User: The target is sporulation and cell division protein SsgA from Nocardioidaceae.

Target sequence: MARVVVDTAGWIRGETDAETVEVQMRYDPADPLAVTLAVRGPQGEDTWVFGRDLLADGLRSMVPVGEGAVQVQATSVLTEVSRADSSGAVTVLRLPWWNTREFIRLSQSEVPRGRELCDVDSWVTALTATQEP

Starting minibinder: MKEEIEALKKDILKNAKELKKDVKEFRQGKSVMPPDESLEEIRKQYAKVKKGVAELKELMAKAQ

Predicted structure:
């Protein structure tokens, strides 16, 4: 299983401004539930870590997906990822939809959705099926 | 020894159920914790389940 990296341009908006950033989307099969967006701007790199399923579901939804600090939604050409900090301030990262879709496709070819914890599932099945006389 | 094996099986299953519940909530973006804190907790829960399974295998080998 291989790590997946996709580089793309992105657009970030905070409360006071908007700017172009470089974004590296990362997926590591050793951490199979999560994706990392490394956002590189003038003030350095900031990383966004959240659920792969959230990003994948948000790609298919014109309505925001997510009930916590991170929400994802799609337009016809962009994927919007919003993140609230502890003060409630929201930052919106906009990514090209096609690049985000390709990143998800590649990550799911390495670790299929629903198979991220197959060793745990196997252990549970074995424990519930096997009885010692 | 059989009582220890059955107690450990139950503990592993309990911990695995809690892990899967928290993973489901993380996948859906429903966790109230920051995502990096949720992920670290999930890693600890996974390690606990894995360790328990290893201990069970040792106990079952000794009972043979």
């Amino acid at each position: 299983m291989a790590r997946v990296v996709v580089d793309t341009a992105g657009w970030i908006r905070g409360e006071t401004d908007a700017e172009t950033v470089e974004v590296q989307m990362r997926y590591d099969p050793a951490d199979p539930l999560a994706v990392t967006l490394a956002v590189r701007g003038p003030q350095g790199e900031d990383t966004w870590v959240f659920g792969r399923d959230l990003l994948a579901d948000g790609l298919r939804s014109m309505v925001p997906v997510g009930e916590g600090a991170v929400q994802v939604q799609a337009t016809s050409v962009l994927t919007e990822v919003s993140r609230a900090d502890s003060s409630g301030a929201v930052t919106v990262l906009r990514l090209p939809w096609w690049n985000t879709r390709e990143f998800i496709r590649l990550s799911q070819s390495e670790v299929p959705r629903g198979r991220e914890l197959c060793d745990v599932d196997s252990w549970v099945t074995a424990l519930t099926a096997t009885q010692e006389p | 020894m059989k009582e220890e094996i059955e107690a450990l099986k139950k503990d592993i299953l309990k911990n695995a159920k809690e892990l899967k519940k928290d993973v489901k909530e993380f996948r859906q973006g429903k966790s109230v914790m920051p995502p990096d804190e949720s992920l670290e907790e999930i890693r600890k829960q996974y390690a606990k389940v894995k360790k328990g399974v290893a201990e069970l295998k040792e106990l079952m080998a000794k009972a043979q």

Advisor: All structures and binding outcomes here are computed rather than measured.

User: The first step is Arg43Gln, in the binder's second helix, where arginine forms a salt bridge with target Asp31. Is this variant predicted to outperform the starting design?

Advisor: No, it is predicted to underperform, so Arg43 stays. The complex cannot be modelled reliably. Neutral glutamine probably fails to replace the charge pairing.

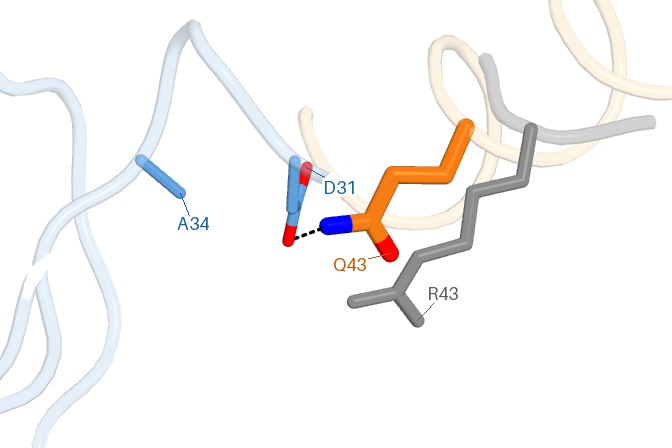
Arg43Gln near target Asp31 and Ala34, with the old side chain gray, the new one orange and target residues blue. These views use one predicted model apiece and draw its polar contacts as dashes; the discussion ignores those that don't recur across predictions.

User: Binder Lys2, in the first helix, has no lasting target contact. Is Lys2Ser neutral for binding?

Advisor: Yes, it is predicted to be neutral and is not kept. Serine makes no lasting contact either.

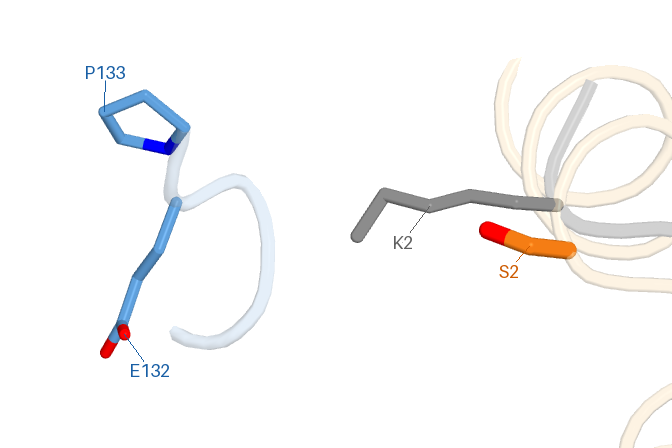
Lys2Ser with target Glu132 and Pro133.

User: Binder Asp36, in the second helix, also lacks a stable contact. Does Asp36Glu tighten or loosen binding?

Advisor: It tightens predicted binding, and this variant becomes the current lead. Glu36 rests against Val49 on a target strand, probably because its extra methylene provides the reach.

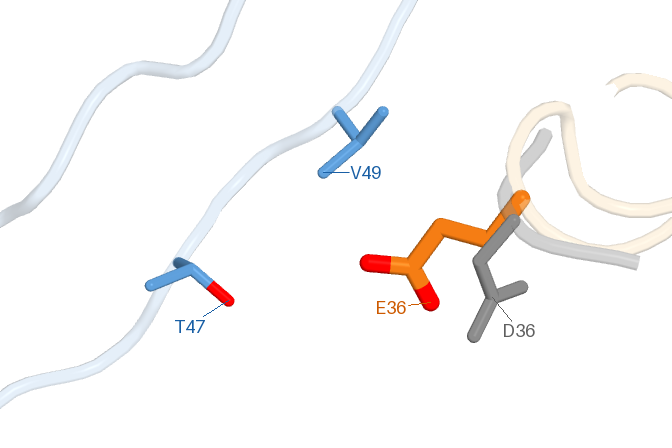
Asp36Glu with target Thr47 and Val49.

User: Binder Tyr46, in the second helix, hydrogen-bonds to target Asp119 and lies against Asp119, Val120 and Trp123. Does Tyr46Asn strengthen the hold?

Advisor: No, predicted binding gets much weaker, so Tyr46 stays. No reliable pose emerges. Asparagine can hydrogen-bond, but is probably too short and polar to cover this patch of target helix.

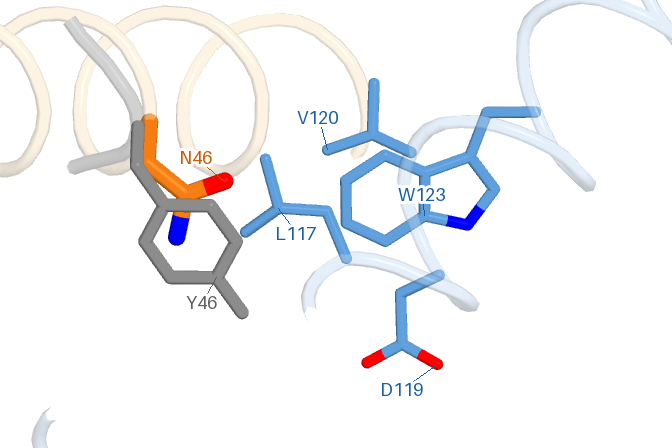
Tyr46Asn with target Leu117, Asp119, Val120 and Trp123.

User: Binder Ala16, in the first helix, only grazes target Val120 and Val124. Does Ala16Leu beat the current lead?

Advisor: No, it is predicted to do worse and is dropped. Leu16 meets target Val120, Trp123 and Val124, and binder Tyr46 gains Leu117. However, binder Leu13 loses Val124 and Leu19 loses Val120, suggesting that the added bulk displaces its neighbours.

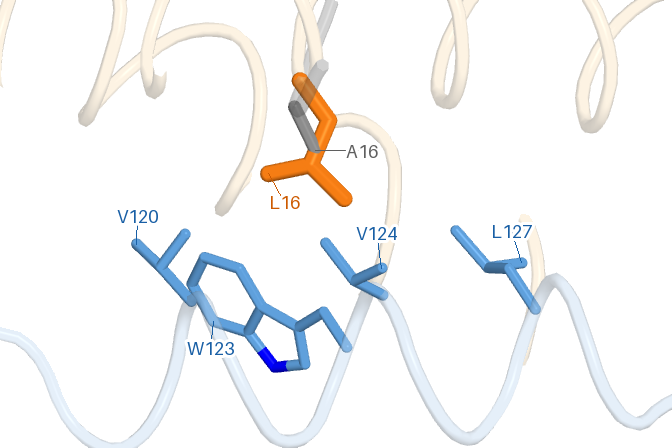
Ala16Leu with target Val120, Trp123, Val124 and Leu127.

User: Next come Leu39Ala and Lys50Arg, both in the binder's second helix. Leu39 touches target Ala34, and Lys50 lies against Trp123. Is the pair neutral?

Advisor: No, it is predicted to be very detrimental, and neither is kept. Ala39 only brushes target Val49, while Arg50 still meets Trp123. Binder Ile42 loses Leu33 and Tyr46 loses Trp123, although Arg43 gains packing with Asp31 and Tyr46 with Leu117. Shrinking position 39 may loosen the helix's fit, but the two effects cannot be separated.

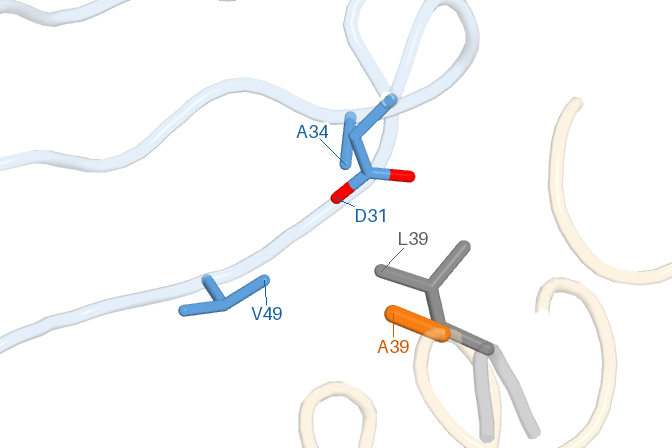
Leu39Ala with target Asp31, Ala34 and Val49.

User: This step combines Leu19Tyr with Tyr46Asn. Binder Leu19, in the first helix, touches target Val120, while Tyr46 contacts Asp119, Val120 and Trp123. Is binding tightened or loosened?

Advisor: Greatly loosened in the prediction, with no dependable pose, so both are discarded. Tyr46Asn is already very harmful alone, which leaves the effect of Tyr19 unclear.

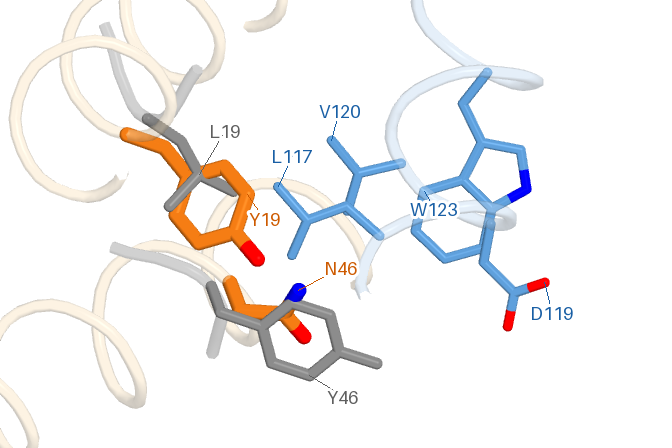
Tyr46Asn and Leu19Tyr with target Leu117, Asp119, Val120 and Trp123.

User: Binder Val23, in the first helix, sits against target Leu33 and Leu117. Does Val23Ser strengthen the hold?

Advisor: Yes, predicted binding is much stronger, making this the current lead. Ser23 only skims those leucines, but binder Phe26 gains target Ala34, Leu39 gains Asp31, and Arg27 forms a backbone-to-backbone hydrogen bond with Leu54. The smaller side chain may let the surrounding residues settle closer.

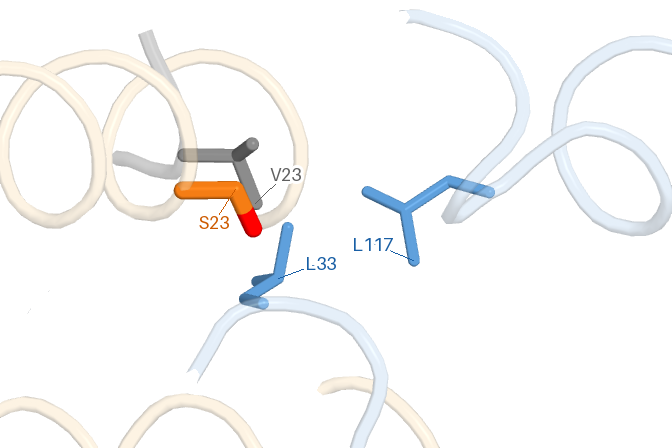
Val23Ser with target Leu33 and Leu117.

User: Binder Lys10, in the first helix, has no persistent target contact. Does Lys10Ser outperform the current lead?

Advisor: No, predicted performance is on par, so Lys10 stays. Serine does not engage the target either.

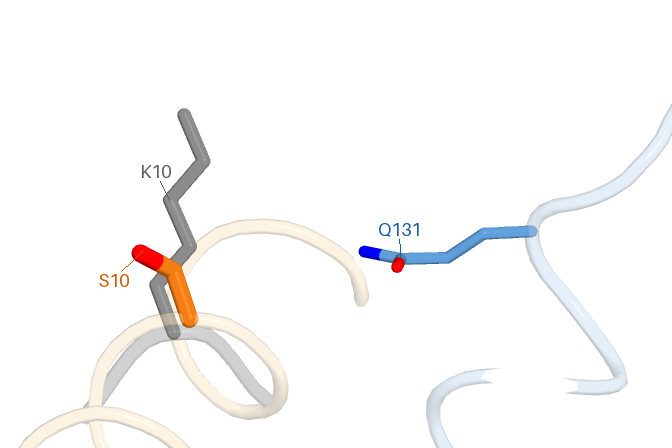
Lys10Ser with target Gln131.

User: Binder Val53, in the second helix, rests on target Trp123. Is Val53Ile neutral?

Advisor: Yes, it is predicted to be neutral and is not adopted. Isoleucine meets the same tryptophan, and its extra carbon apparently adds little.

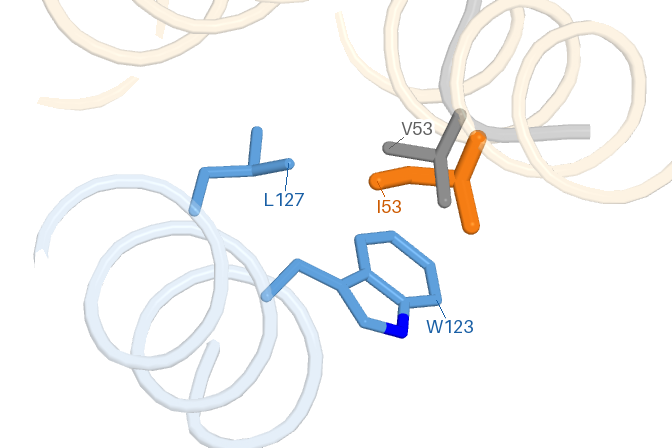
Val53Ile with target Trp123 and Leu127.

User: Binder Tyr46 still hydrogen-bonds to target Asp119 and contacts Val120 and Trp123. Does Tyr46Phe tighten or loosen binding?

Advisor: It loosens predicted binding, so tyrosine stays. Phenylalanine keeps Val120 and Trp123 but loses Asp119. Together with the larger loss from asparagine, this suggests that both the ring and its hydroxyl contribute.

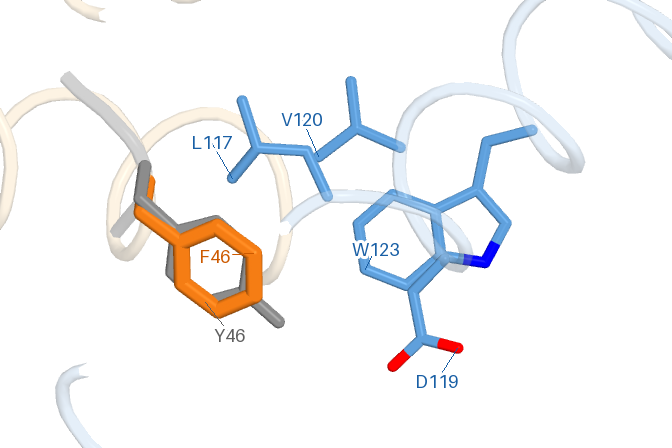
Tyr46Phe with target Leu117, Asp119, Val120 and Trp123.

User: Ser31, in the binder's loop, lightly touches target Gly68. Does Ser31Ala strengthen the hold?

Advisor: No, predicted binding stays roughly where it was, and Ser31 remains. Alanine has no stable contact, so that light touch seems dispensable.

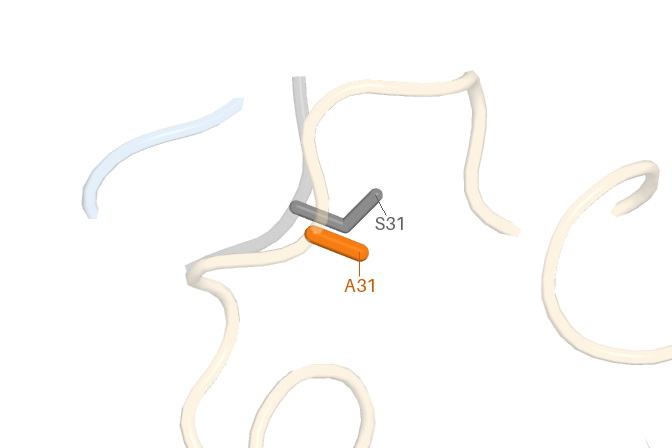
Ser31Ala, with no target residue close enough to be drawn.

User: Now Lys20Tyr and Glu25Leu, in the binder's first helix. Lys20 forms a salt bridge with target Asp121, while Glu25 has no lasting contact. Does the pair beat the current lead?

Advisor: Yes, it is predicted to do better, and both substitutions enter the current lead. Tyr20 lies against target Leu117 and Val120 and hydrogen-bonds to Asp121's side chain and backbone. Leu25 does not engage the target. Tyrosine's mix of greasy ring and polar tip plausibly suits this site, but neither substitution is tested alone.

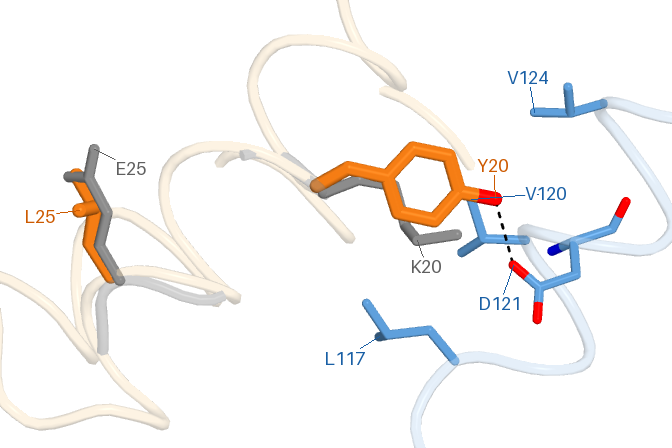
Lys20Tyr and Glu25Leu with target Leu117, Val120, Asp121 and Val124.

User: Binder Phe26, in the first helix, nestles against target Leu33, Ala34, Phe50 and Gly51. Is Phe26Tyr neutral?

Advisor: No, it is predicted to be very detrimental, so Phe26 stays. The binder shifts, leaving Tyr26 just brushing target Gly51. Binder Arg27 loses packing with Asp53 and its backbone bond to Leu54, and Leu13 loses Thr128. New contacts from binder Leu19 to Leu117, and from Pro35 and Glu36 to Gly68, do not compensate. This snug, largely nonpolar site probably has no room for a hydroxyl.

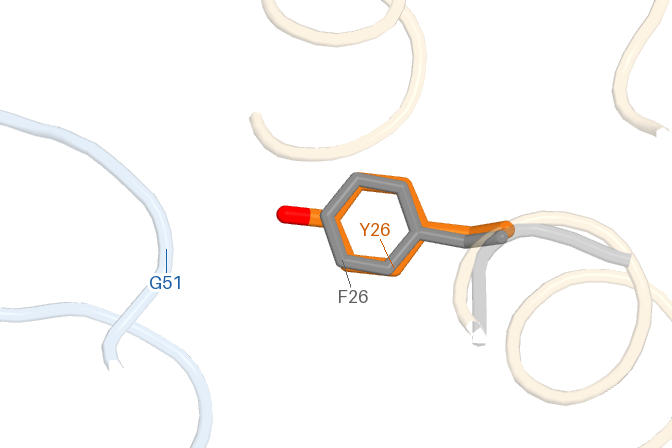
Phe26Tyr with target Gly51, the old binder overlaid on the new pose.

User: Binder Leu39 now touches target Asp31 and Ala34. Does Leu39His tighten or loosen binding?

Advisor: Seemingly neither, by the prediction, so Leu39 stays. His39 keeps those contacts, hydrogen-bonds to Asp31 and reaches target Val49. Meanwhile, binder Ile42 loses Leu33 and Arg43 loses its salt bridge to Asp31. The gains and losses may cancel.

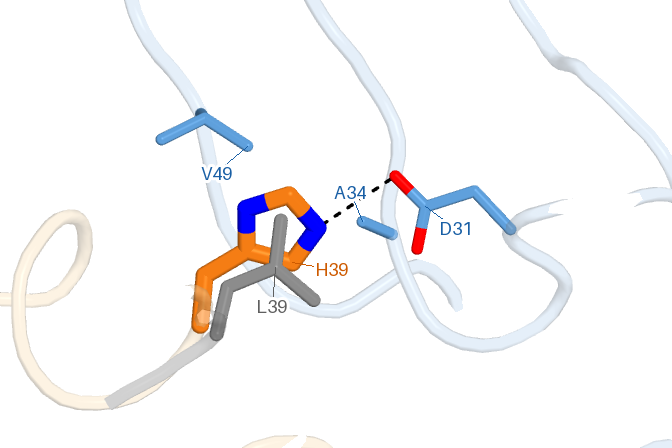
Leu39His with target Asp31, Ala34 and Val49.

User: This step pairs Phe26Ser with Lys30Tyr. Binder Phe26 contacts target Leu33, Ala34, Phe50 and Gly51, and Lys30, in the loop, touches Glu67. Does the pair strengthen the hold?

Advisor: No, predicted binding gets much weaker, and neither is kept. Ser26 has no stable contact, while Tyr30 still touches Glu67. Binder Arg27 loses its Asp53 salt bridge and Leu54 backbone bond, and Tyr20 loses Leu117, although Leu19 gains Leu117 and Leu39 gains Leu33 and Phe50. Removing the Phe26 ring is a plausible cause, but Tyr30 may contribute.

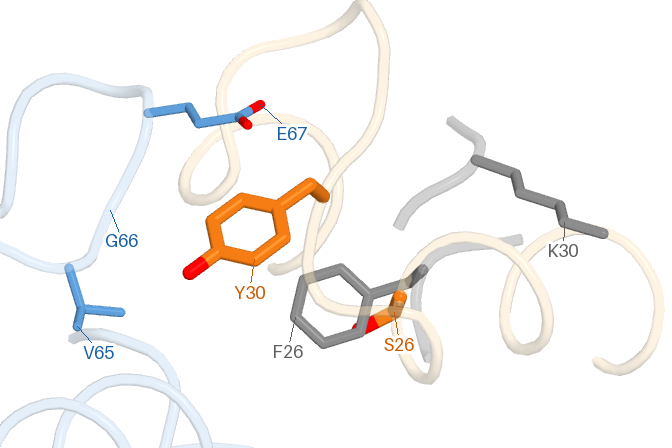
Phe26Ser and Lys30Tyr with target Val65, Gly66 and Glu67, the old binder overlaid on the new pose.

User: Which design is best overall?

Advisor: The one carrying Lys20Tyr, Val23Ser, Glu25Leu and Asp36Glu. It is predicted to bind far better than the start, with a confidently modelled interface.

Final sequence: MKEEIEALKKDILKNAKELYKDSKLFRQGKSVMPPEESLEEIRKQYAKVKKGVAELKELMAKAQ

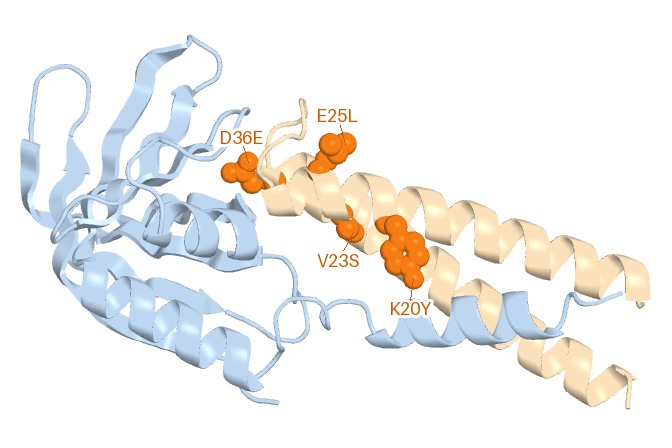
The whole final complex, with the target pale blue, the binder pale orange and side chains that differ from the start as orange spheres.

User: What does this target want from a binder?

Advisor: The predictions favor nonpolar coverage of the target helix bearing Val120, Trp123, Val124 and Leu127. Binder Ile12, Leu13, Leu19, Val49, Val53 and the carbon chains of Lys9 and Lys50 supply it. Tyr46 adds a ring and a hydrogen bond to target Asp119. Tyr20, favored together with Leu25, does likewise at Asp121.

Beside that helix, the predictions favor binder Phe26 against target Leu33, Ala34, Phe50 and Gly51, and Glu36 reaching target Val49. Binder Arg43 pairs with Asp31, and Arg27 with Asp53 and Glu116, while Gly29 makes backbone hydrogen bonds to Glu67 and Gly68. Position 39 accepts leucine or histidine.

They also favor small side chains at binder positions 16 and 23, alanine and serine respectively. Avoid extra bulk there, a hydroxyl on the ring at 26, glutamine at 43, and loss of either the ring or the hydroxyl at 46.